# Mutating a nanobody against UPF0102 protein COS81_04430

The target, bacterial UPF0102 protein COS81_04430: MQEDIMNRKVLGALGEEKAKHYFQKKGYTVVSQNYQLHHGEIDLIVRAKKQLIFVEVKTRVSGQFGLPEESITYKKAKSLMRSVKYYLSRGNFEGFSWQIDLVAINLDEQGKAERFEHFENIIGA

The starting nanobody, numbered sequentially along its chain: QVQLVESGGGLVQAGGSLRLSCAASGSNLVDRPMGWYRQAPGKQRELVAAILLGDTPMYADSVKGRFTLSRDNAKNTVYLQMNSLKPEDTAVYYCNVLFRGKYWGQGTQVTVSS

The predicted pose of the binder on its target:
Amino acid sequence: MQEDIMNRKVLGALGEEKAKHYFQKKGYTVVSQNYQLHHGEIDLIVRAKKQLIFVEVKTRVSGQFGLPEESITYKKAKSLMRSVKYYLSRGNFEGFSWQIDLVAINLDEQGKAERFEHFENIIGA
Amino acid sequence: QVQLVESGGGLVQAGGSLRLSCAASGSNLVDRPMGWYRQAPGKQRELVAAILLGDTPMYADSVKGRFTLSRDNAKNTVYLQMNSLKPEDTAVYYCNVLFRGKYWGQGTQVTVSS
Repeated sequence: MQEDIMNRKVLGALGEEKAKHYFQKKGYTVVSQNYQLHHGEIDLIVRAKKQLIFVEVKTRVSGQFGLPEESITYKKAKSLMRSVKYYLSRGNFEGFSWQIDLVAINLDEQGKAERFEHFENIIGA
Repeated sequence: QVQLVESGGGLVQAGGSLRLSCAASGSNLVDRPMGWYRQAPGKQRELVAAILLGDTPMYADSVKGRFTLSRDNAKNTVYLQMNSLKPEDTAVYYCNVLFRGKYWGQGTQVTVSS
């Protein structure tokens, strides 16, 4: 439904803003947000020196079932890896290290983050 | 907690315009993600416009291109400019912090006649 789509888009965008600020405070530069591909999307790409981090951001509101990180499926992980490899092929990233991280956010009834967790390197080779 | 008062509604002909205001007290709206919701008779309250922490607005497809959300931090106020109004936009309009499930104001009635 249109209402469900709007809510999901806005909630995702809010979570991505919170994740962006988190990485900026850690000294990373934001390279891209919502990098769109035909077969997928990368929520956030950040960089420090020759390190790239591709960040999946999952956000839930209080009262929703399950933890945000529990929604990462094998199928989603494969799709995300495909998108990351495509991104890397389109730029000059020789000598860079890279990893895929997850930021998981739960919002309380006031719209504030009651839980914020950063899971490093969630998709291995 | 922030207290919110909506104003600016009224009766308008299709194709017309209205500007809604959302005035806050109790705390300021700086760094608060805000949304405009509407509820038509017999329907659930729906989010139609949102403004995030970086003042980037987002809109439901049904209002995209017709509604413009803005924020005035100095006046602690959020606005919704509604242009090219349609009878389908008839509803009570509410503002709130995004995804806050409580503390709704009285809203402001918008009625669009054909």

All structures and binding outcomes here were computed, so experiments might show something different.

## M58L, R100S and K102D

Predicted binding after M58L, R100S and K102D was far weaker. In the starting design, CDR2 residue M58 lay against target K9, V10 and A13, while in CDR3, R100 touched target Q110 and K102 formed a salt bridge with target E109. The variant could not be placed reliably, though an aspartate at 102 may have repelled that glutamate.

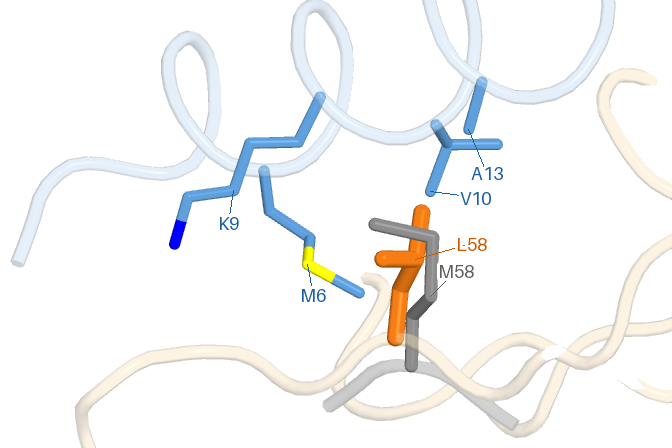
M58L beside target M6, K9, V10 and A13, with the old side chain gray, the new one orange and target residues blue. The close-ups each come from a single predicted structure, whose polar contacts are dashed; only those that persist from model to model count as bonds in the text.

## R100S and K102T

The modelled grip of the R100S and K102T variant loosened. S100 hydrogen-bonded to the backbone of target E109, but neutral T102 merely rested against that residue, and binder G54 lost its backbone hydrogen bond to target E17. Losing this bond and the salt bridge probably outweighed the gain.

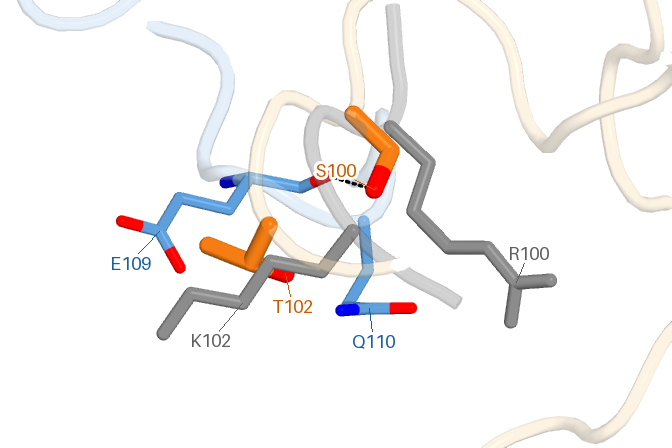
R100S and K102T beside target E109 and Q110.

## A50I and L98Q

With A50I and L98Q, predicted binding appeared diminished. A50 in CDR2 and L98 in CDR3 had both contacted target V10. No dependable pose emerged, but isoleucine may have crowded this valine, or glutamine may have been too polar for it.

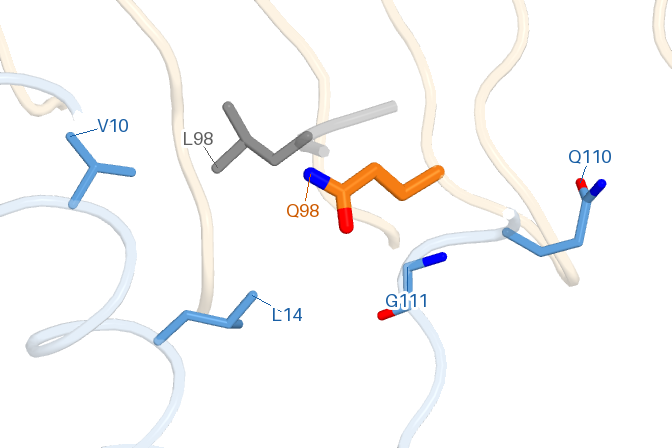
L98Q overlaid on the earlier pose, near target V10, L14 and Q110.

## P33V and Y103D

Binding after P33V and Y103D was computed to be much weaker. P33 in CDR1 had leaned on target L14, and Y103 in CDR3 had grazed target Q110. The new contacts were uncertain, and the modest old ones did not explain so large a drop.

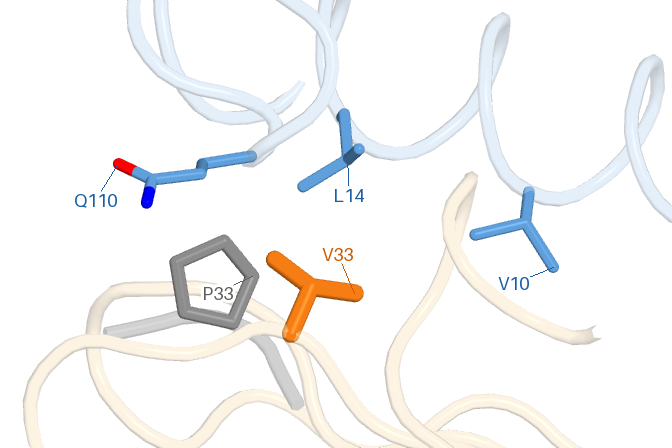
P33V near target V10, L14 and Q110.

## R32S, A50P, F99A and Y103T

The predicted grip loosened sharply with R32S, A50P, F99A and Y103T, leaving no clear pose. F99 in CDR3 had nestled among target V10, L11, L14 and V61, a hydrophobic patch that alanine probably could not fill. Proline may also have distorted the binder strand facing target V10. R32 and Y103 had only brushed target Q110.

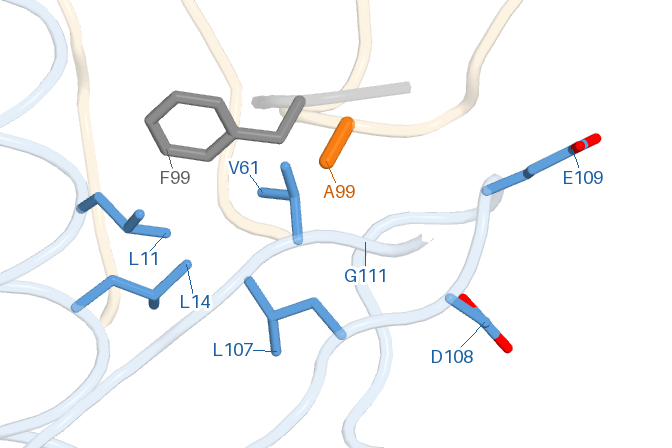
F99A overlaid on the earlier pose, near target L11, L14, V61 and L107.

## D31N, R32N and R100G

In the presence of D31N, R32N and R100G, modelled binding appeared greatly diminished. In CDR1, D31 had made no lasting contact and R32 had skimmed target Q110, against which binder R100 rested. The variant's placement was unclear, though glycine may have made CDR3 too flexible.

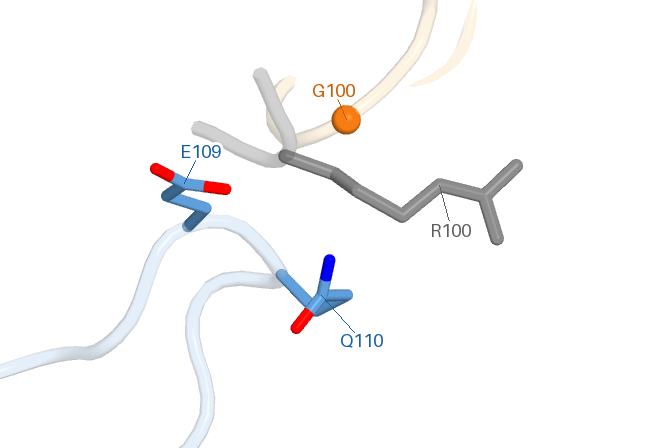
R100G beside target E109 and Q110.

## G54K, L98M, F99K and R100L

Predicted binding after G54K, L98M, F99K and R100L was far weaker, with no trustworthy pose. G54 had bonded to target E17, while L98 and R100 had touched target V10 and Q110, respectively. F99K was a plausible culprit, because burying a charge in the phenylalanine's hydrophobic patch would be costly.

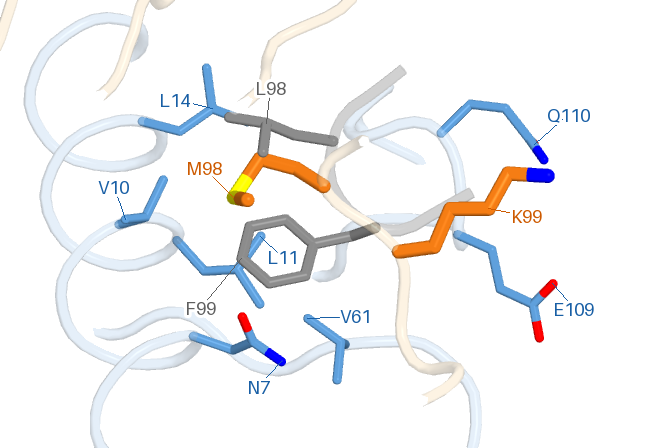
F99K and L98M near target V10, L11, L14 and V61.

## L52Y and F99Q

The computed grip of the L52Y and F99Q variant loosened greatly, and its position was unresolved. L52 in CDR2 had fitted against A13 and E17 on the target helix. Tyrosine may have been too bulky there, and glutamine too polar to replace the ring of F99.

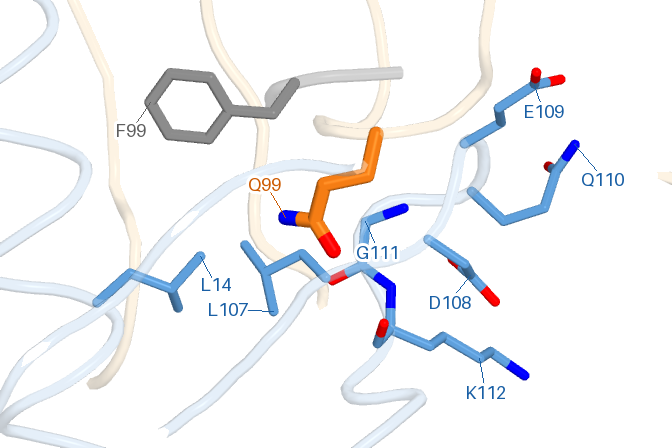
F99Q overlaid on the earlier pose, near target L14, L107 and E109.

## G54N and Y103M

With G54N and Y103M, predicted binding appeared much diminished, and no reliable contacts could be assigned. Glycine allows unusual backbone angles, so asparagine may have disturbed the CDR2 turn that bonded to target E17. Y103 had scarcely reached target Q110, but its replacement could also have mattered.

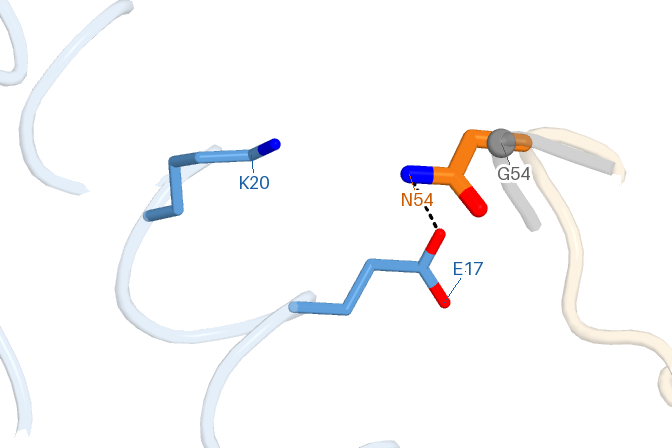
G54N beside target E17 and K20.

## R32N, L52P, V97Y and K102F

Binding after R32N, L52P, V97Y and K102F was predicted to be far weaker, with no settled pose. R32 and V97 had only grazed target Q110. Proline may have bent CDR2 away from target A13 and E17, and F102 could not form a salt bridge with target E109. The starting design remained the current lead.

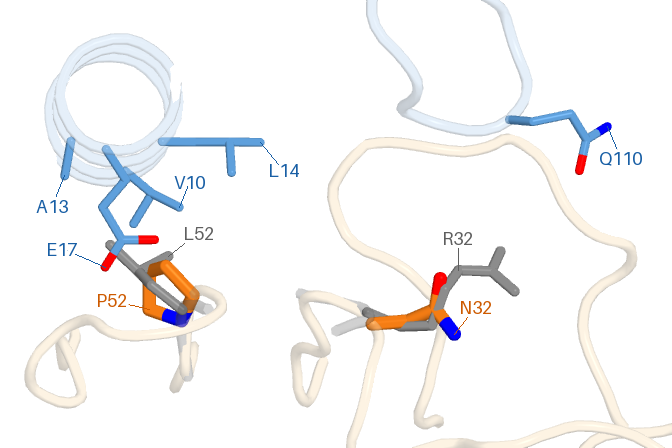
L52P and R32N overlaid on the earlier pose, near target A13, L14, E17 and Q110.

## L53P and G101S

The modelled grip of the L53P and G101S variant tightened. In CDR3, G101 had hardly met target E109, whereas S101 made a backbone-to-backbone hydrogen bond with it. In CDR2, P53 only brushed target L14, where leucine had packed, and binder positions 53 and 54 lost their backbone bonds to target E17. However, binder L52 now reached target L14.

The new bond and shifted packing presumably outweighed the losses, although neither mutation was tested alone. Both were carried forward in the current lead.

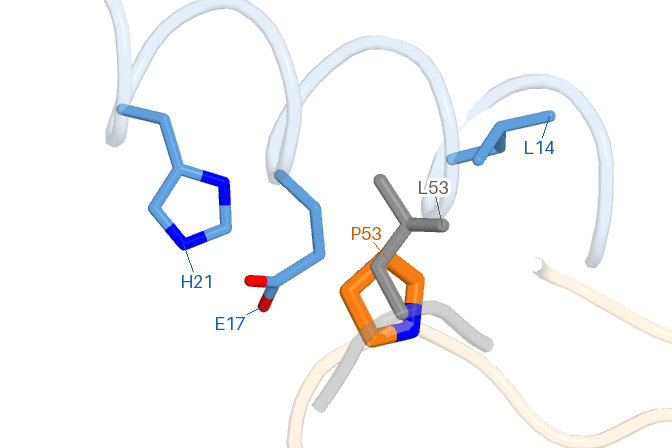
L53P near target L14, E17 and H21.

## G54S, M58F, R100S and K102T

In the presence of G54S, M58F, R100S and K102T, predicted binding appeared enhanced. S54 restored the backbone hydrogen bond to target E17 and bonded to it through its hydroxyl too. F58 covered target K9, V10 and A13, as methionine had. S100 stayed against target Q110, T102 gave up the salt bridge to target E109, and binder A60 left target M6.

Since R100S and K102T had fared worse on the starting design, the CDR2 mutations were the likelier source of the gain, though the background had also changed. All four joined the current lead.

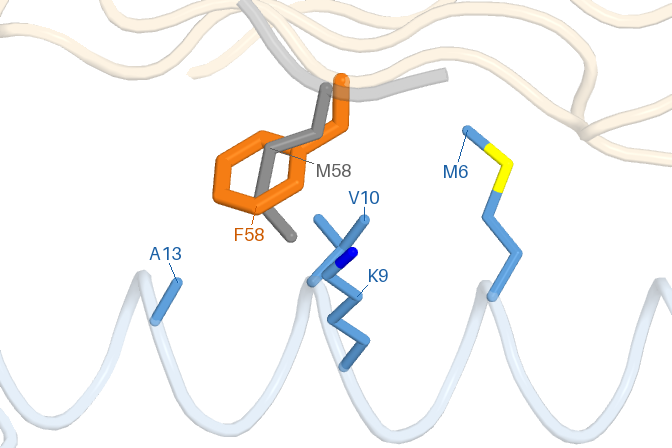
M58F beside target M6, K9, V10 and A13.

## L52S, P53N and Y59V

Computed binding after L52S, P53N and Y59V was much weaker, and the pose was uncertain. L52 had spanned target A13, L14 and E17, a surface that small, polar serine probably could not cover. P53 had only lightly touched target L14 and E17, as had Y59 with target M6.

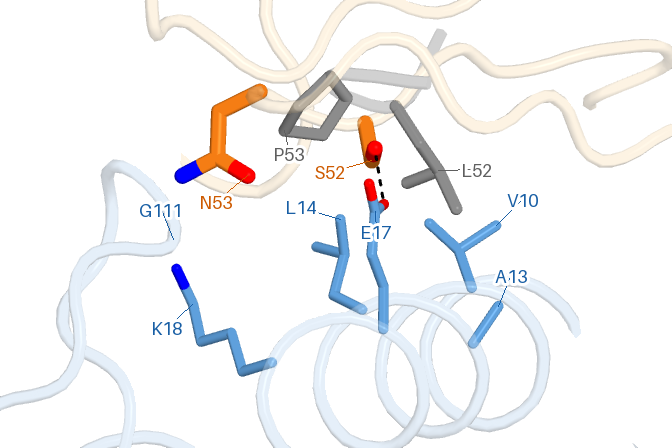
L52S and P53N near target A13, L14 and E17.

## Y59R, L98P, S100A and Y103F

The predicted grip loosened with Y59R, L98P, S100A and Y103F. R59 still grazed target M6 and P98 still met target V10, but positions 100 and 103 no longer rested on target Q110. Binder S54 also lost its backbone bond to target E17. These losses apparently outweighed a new contact between binder L47 and target N7, and the separation of binder K64 from like-charged target K9.

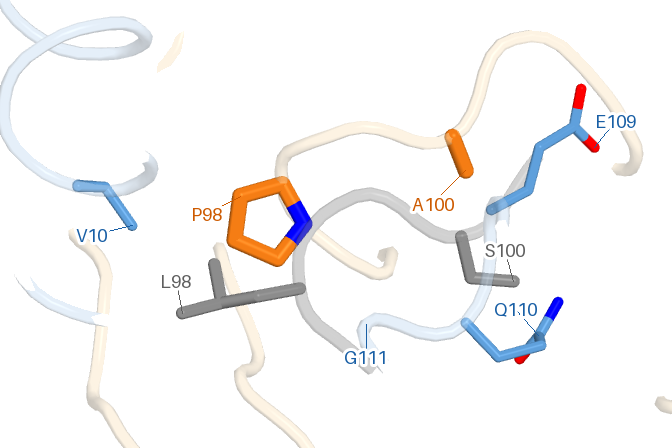
L98P and S100A near target V10, E109 and Q110.

## L52N, S54D, L98R and T102N

With L52N, S54D, L98R and T102N, modelled binding appeared severely diminished, without a convincing pose. Target E17 may have repelled D54 where it had accepted serine's hydrogen bonds. N52 and R98 also replaced leucines that had suited the nonpolar face of the target helix. T102 had made only glancing contact.

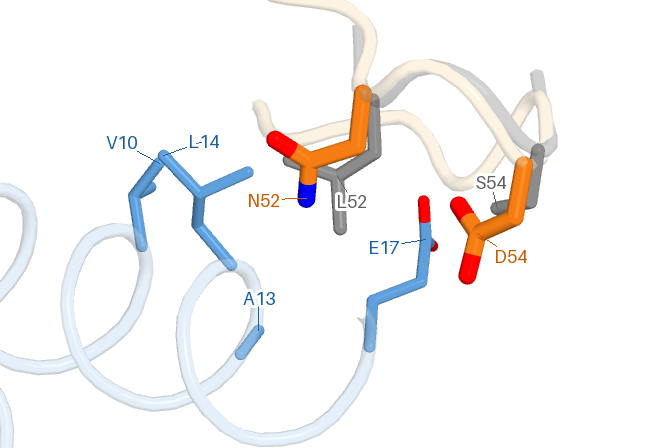
L52N and S54D overlaid on the earlier pose, near target A13, L14 and E17.

## F58Y and L98W

Predicted binding after F58Y and L98W was far weaker, so the current lead stood. F58 and L98 had both pressed on target V10. The new arrangement was unclear, but there may have been too little room for an added hydroxyl or a large indole ring.

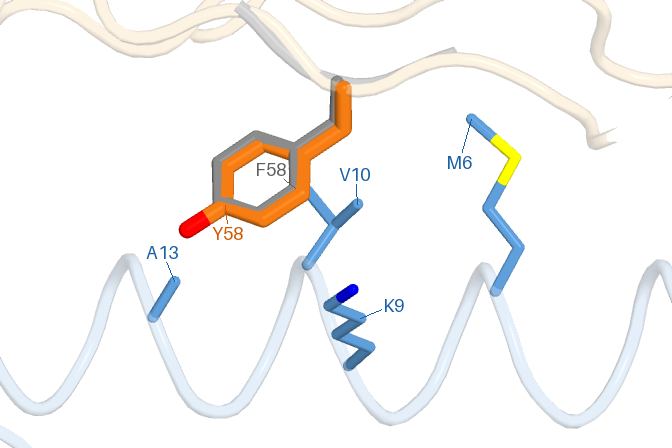
F58Y beside target M6, K9, V10 and A13.

## N28I, P33G and S101R

The computed grip of the N28I, P33G and S101R variant tightened. R101 lost serine's side-chain bond to target E109 but kept the backbone pairing, lay against that residue and hydrogen-bonded to the backbone of target S62. In CDR1, position 28 remained out of steady contact, and G33 lost proline's contact with target L14.

Elsewhere, binder R32 bonded to the backbone of target Q110, while binder P53 and T102 settled against target E17 and E109, respectively. Arginine's reach and glycine's flexibility may both have helped. All three mutations were kept.

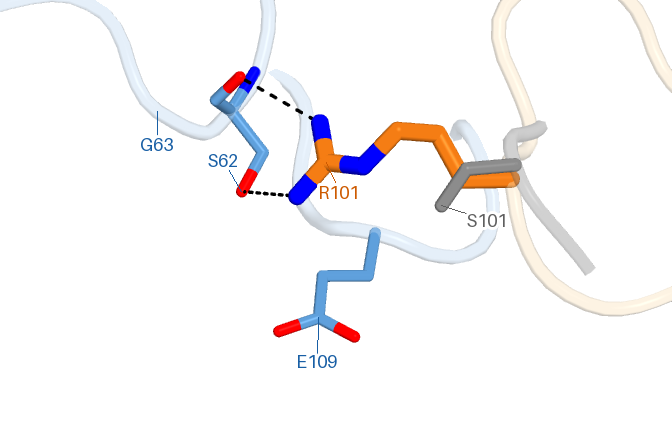
S101R beside target S62, G63 and E109.

## The final design and what the target favored

This last variant was the best overall, with predicted binding far stronger than at the start and a confidently modelled interface. It carried N28I, P33G, L53P, G54S, M58F, R100S, G101R and K102T.

Final sequence: QVQLVESGGGLVQAGGSLRLSCAASGSILVDRGMGWYRQAPGKQRELVAAILPSDTPFYADSVKGRFTLSRDNAKNTVYLQMNSLKPEDTAVYYCNVLFSRTYWGQGTQVTVSS

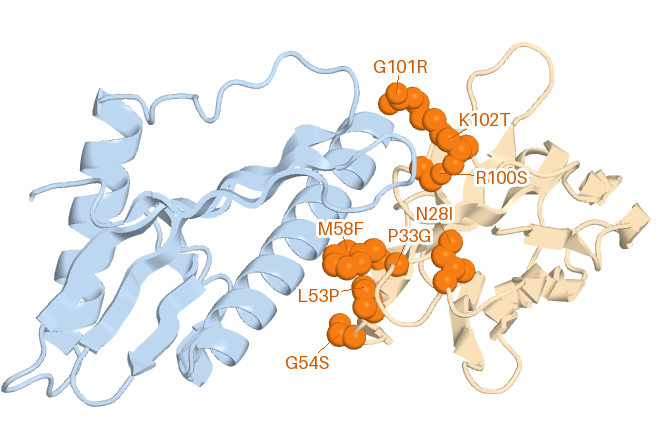
The final complex, with the target pale blue, the binder pale orange and side chains that differ from the start as orange spheres.

The predictions favored hydrophobic cover for the target helix: binder L47, A50, F58 and L98 around target V10, binder L52 and P53 around target L14, and binder F99 reaching from the helix to target V61 and L107. Around this core they favored hydrogen bonds, with a small donor, serine, at binder position 54 for target E17, and long arginines at 32 and 101 for the backbone of the target's loops. Binder S100, T102 and Y103 lined target Q110, and the salt bridge from position 102 was dispensable alongside other gains.

Because mutations always came in groups, individual preferences remained inferences. Still, every variant that replaced binder L52, L98 or F99 fared worse. The predictions argued against shrinking, crowding or adding polarity to that core, and against placing acidic side chains next to target E17 or E109.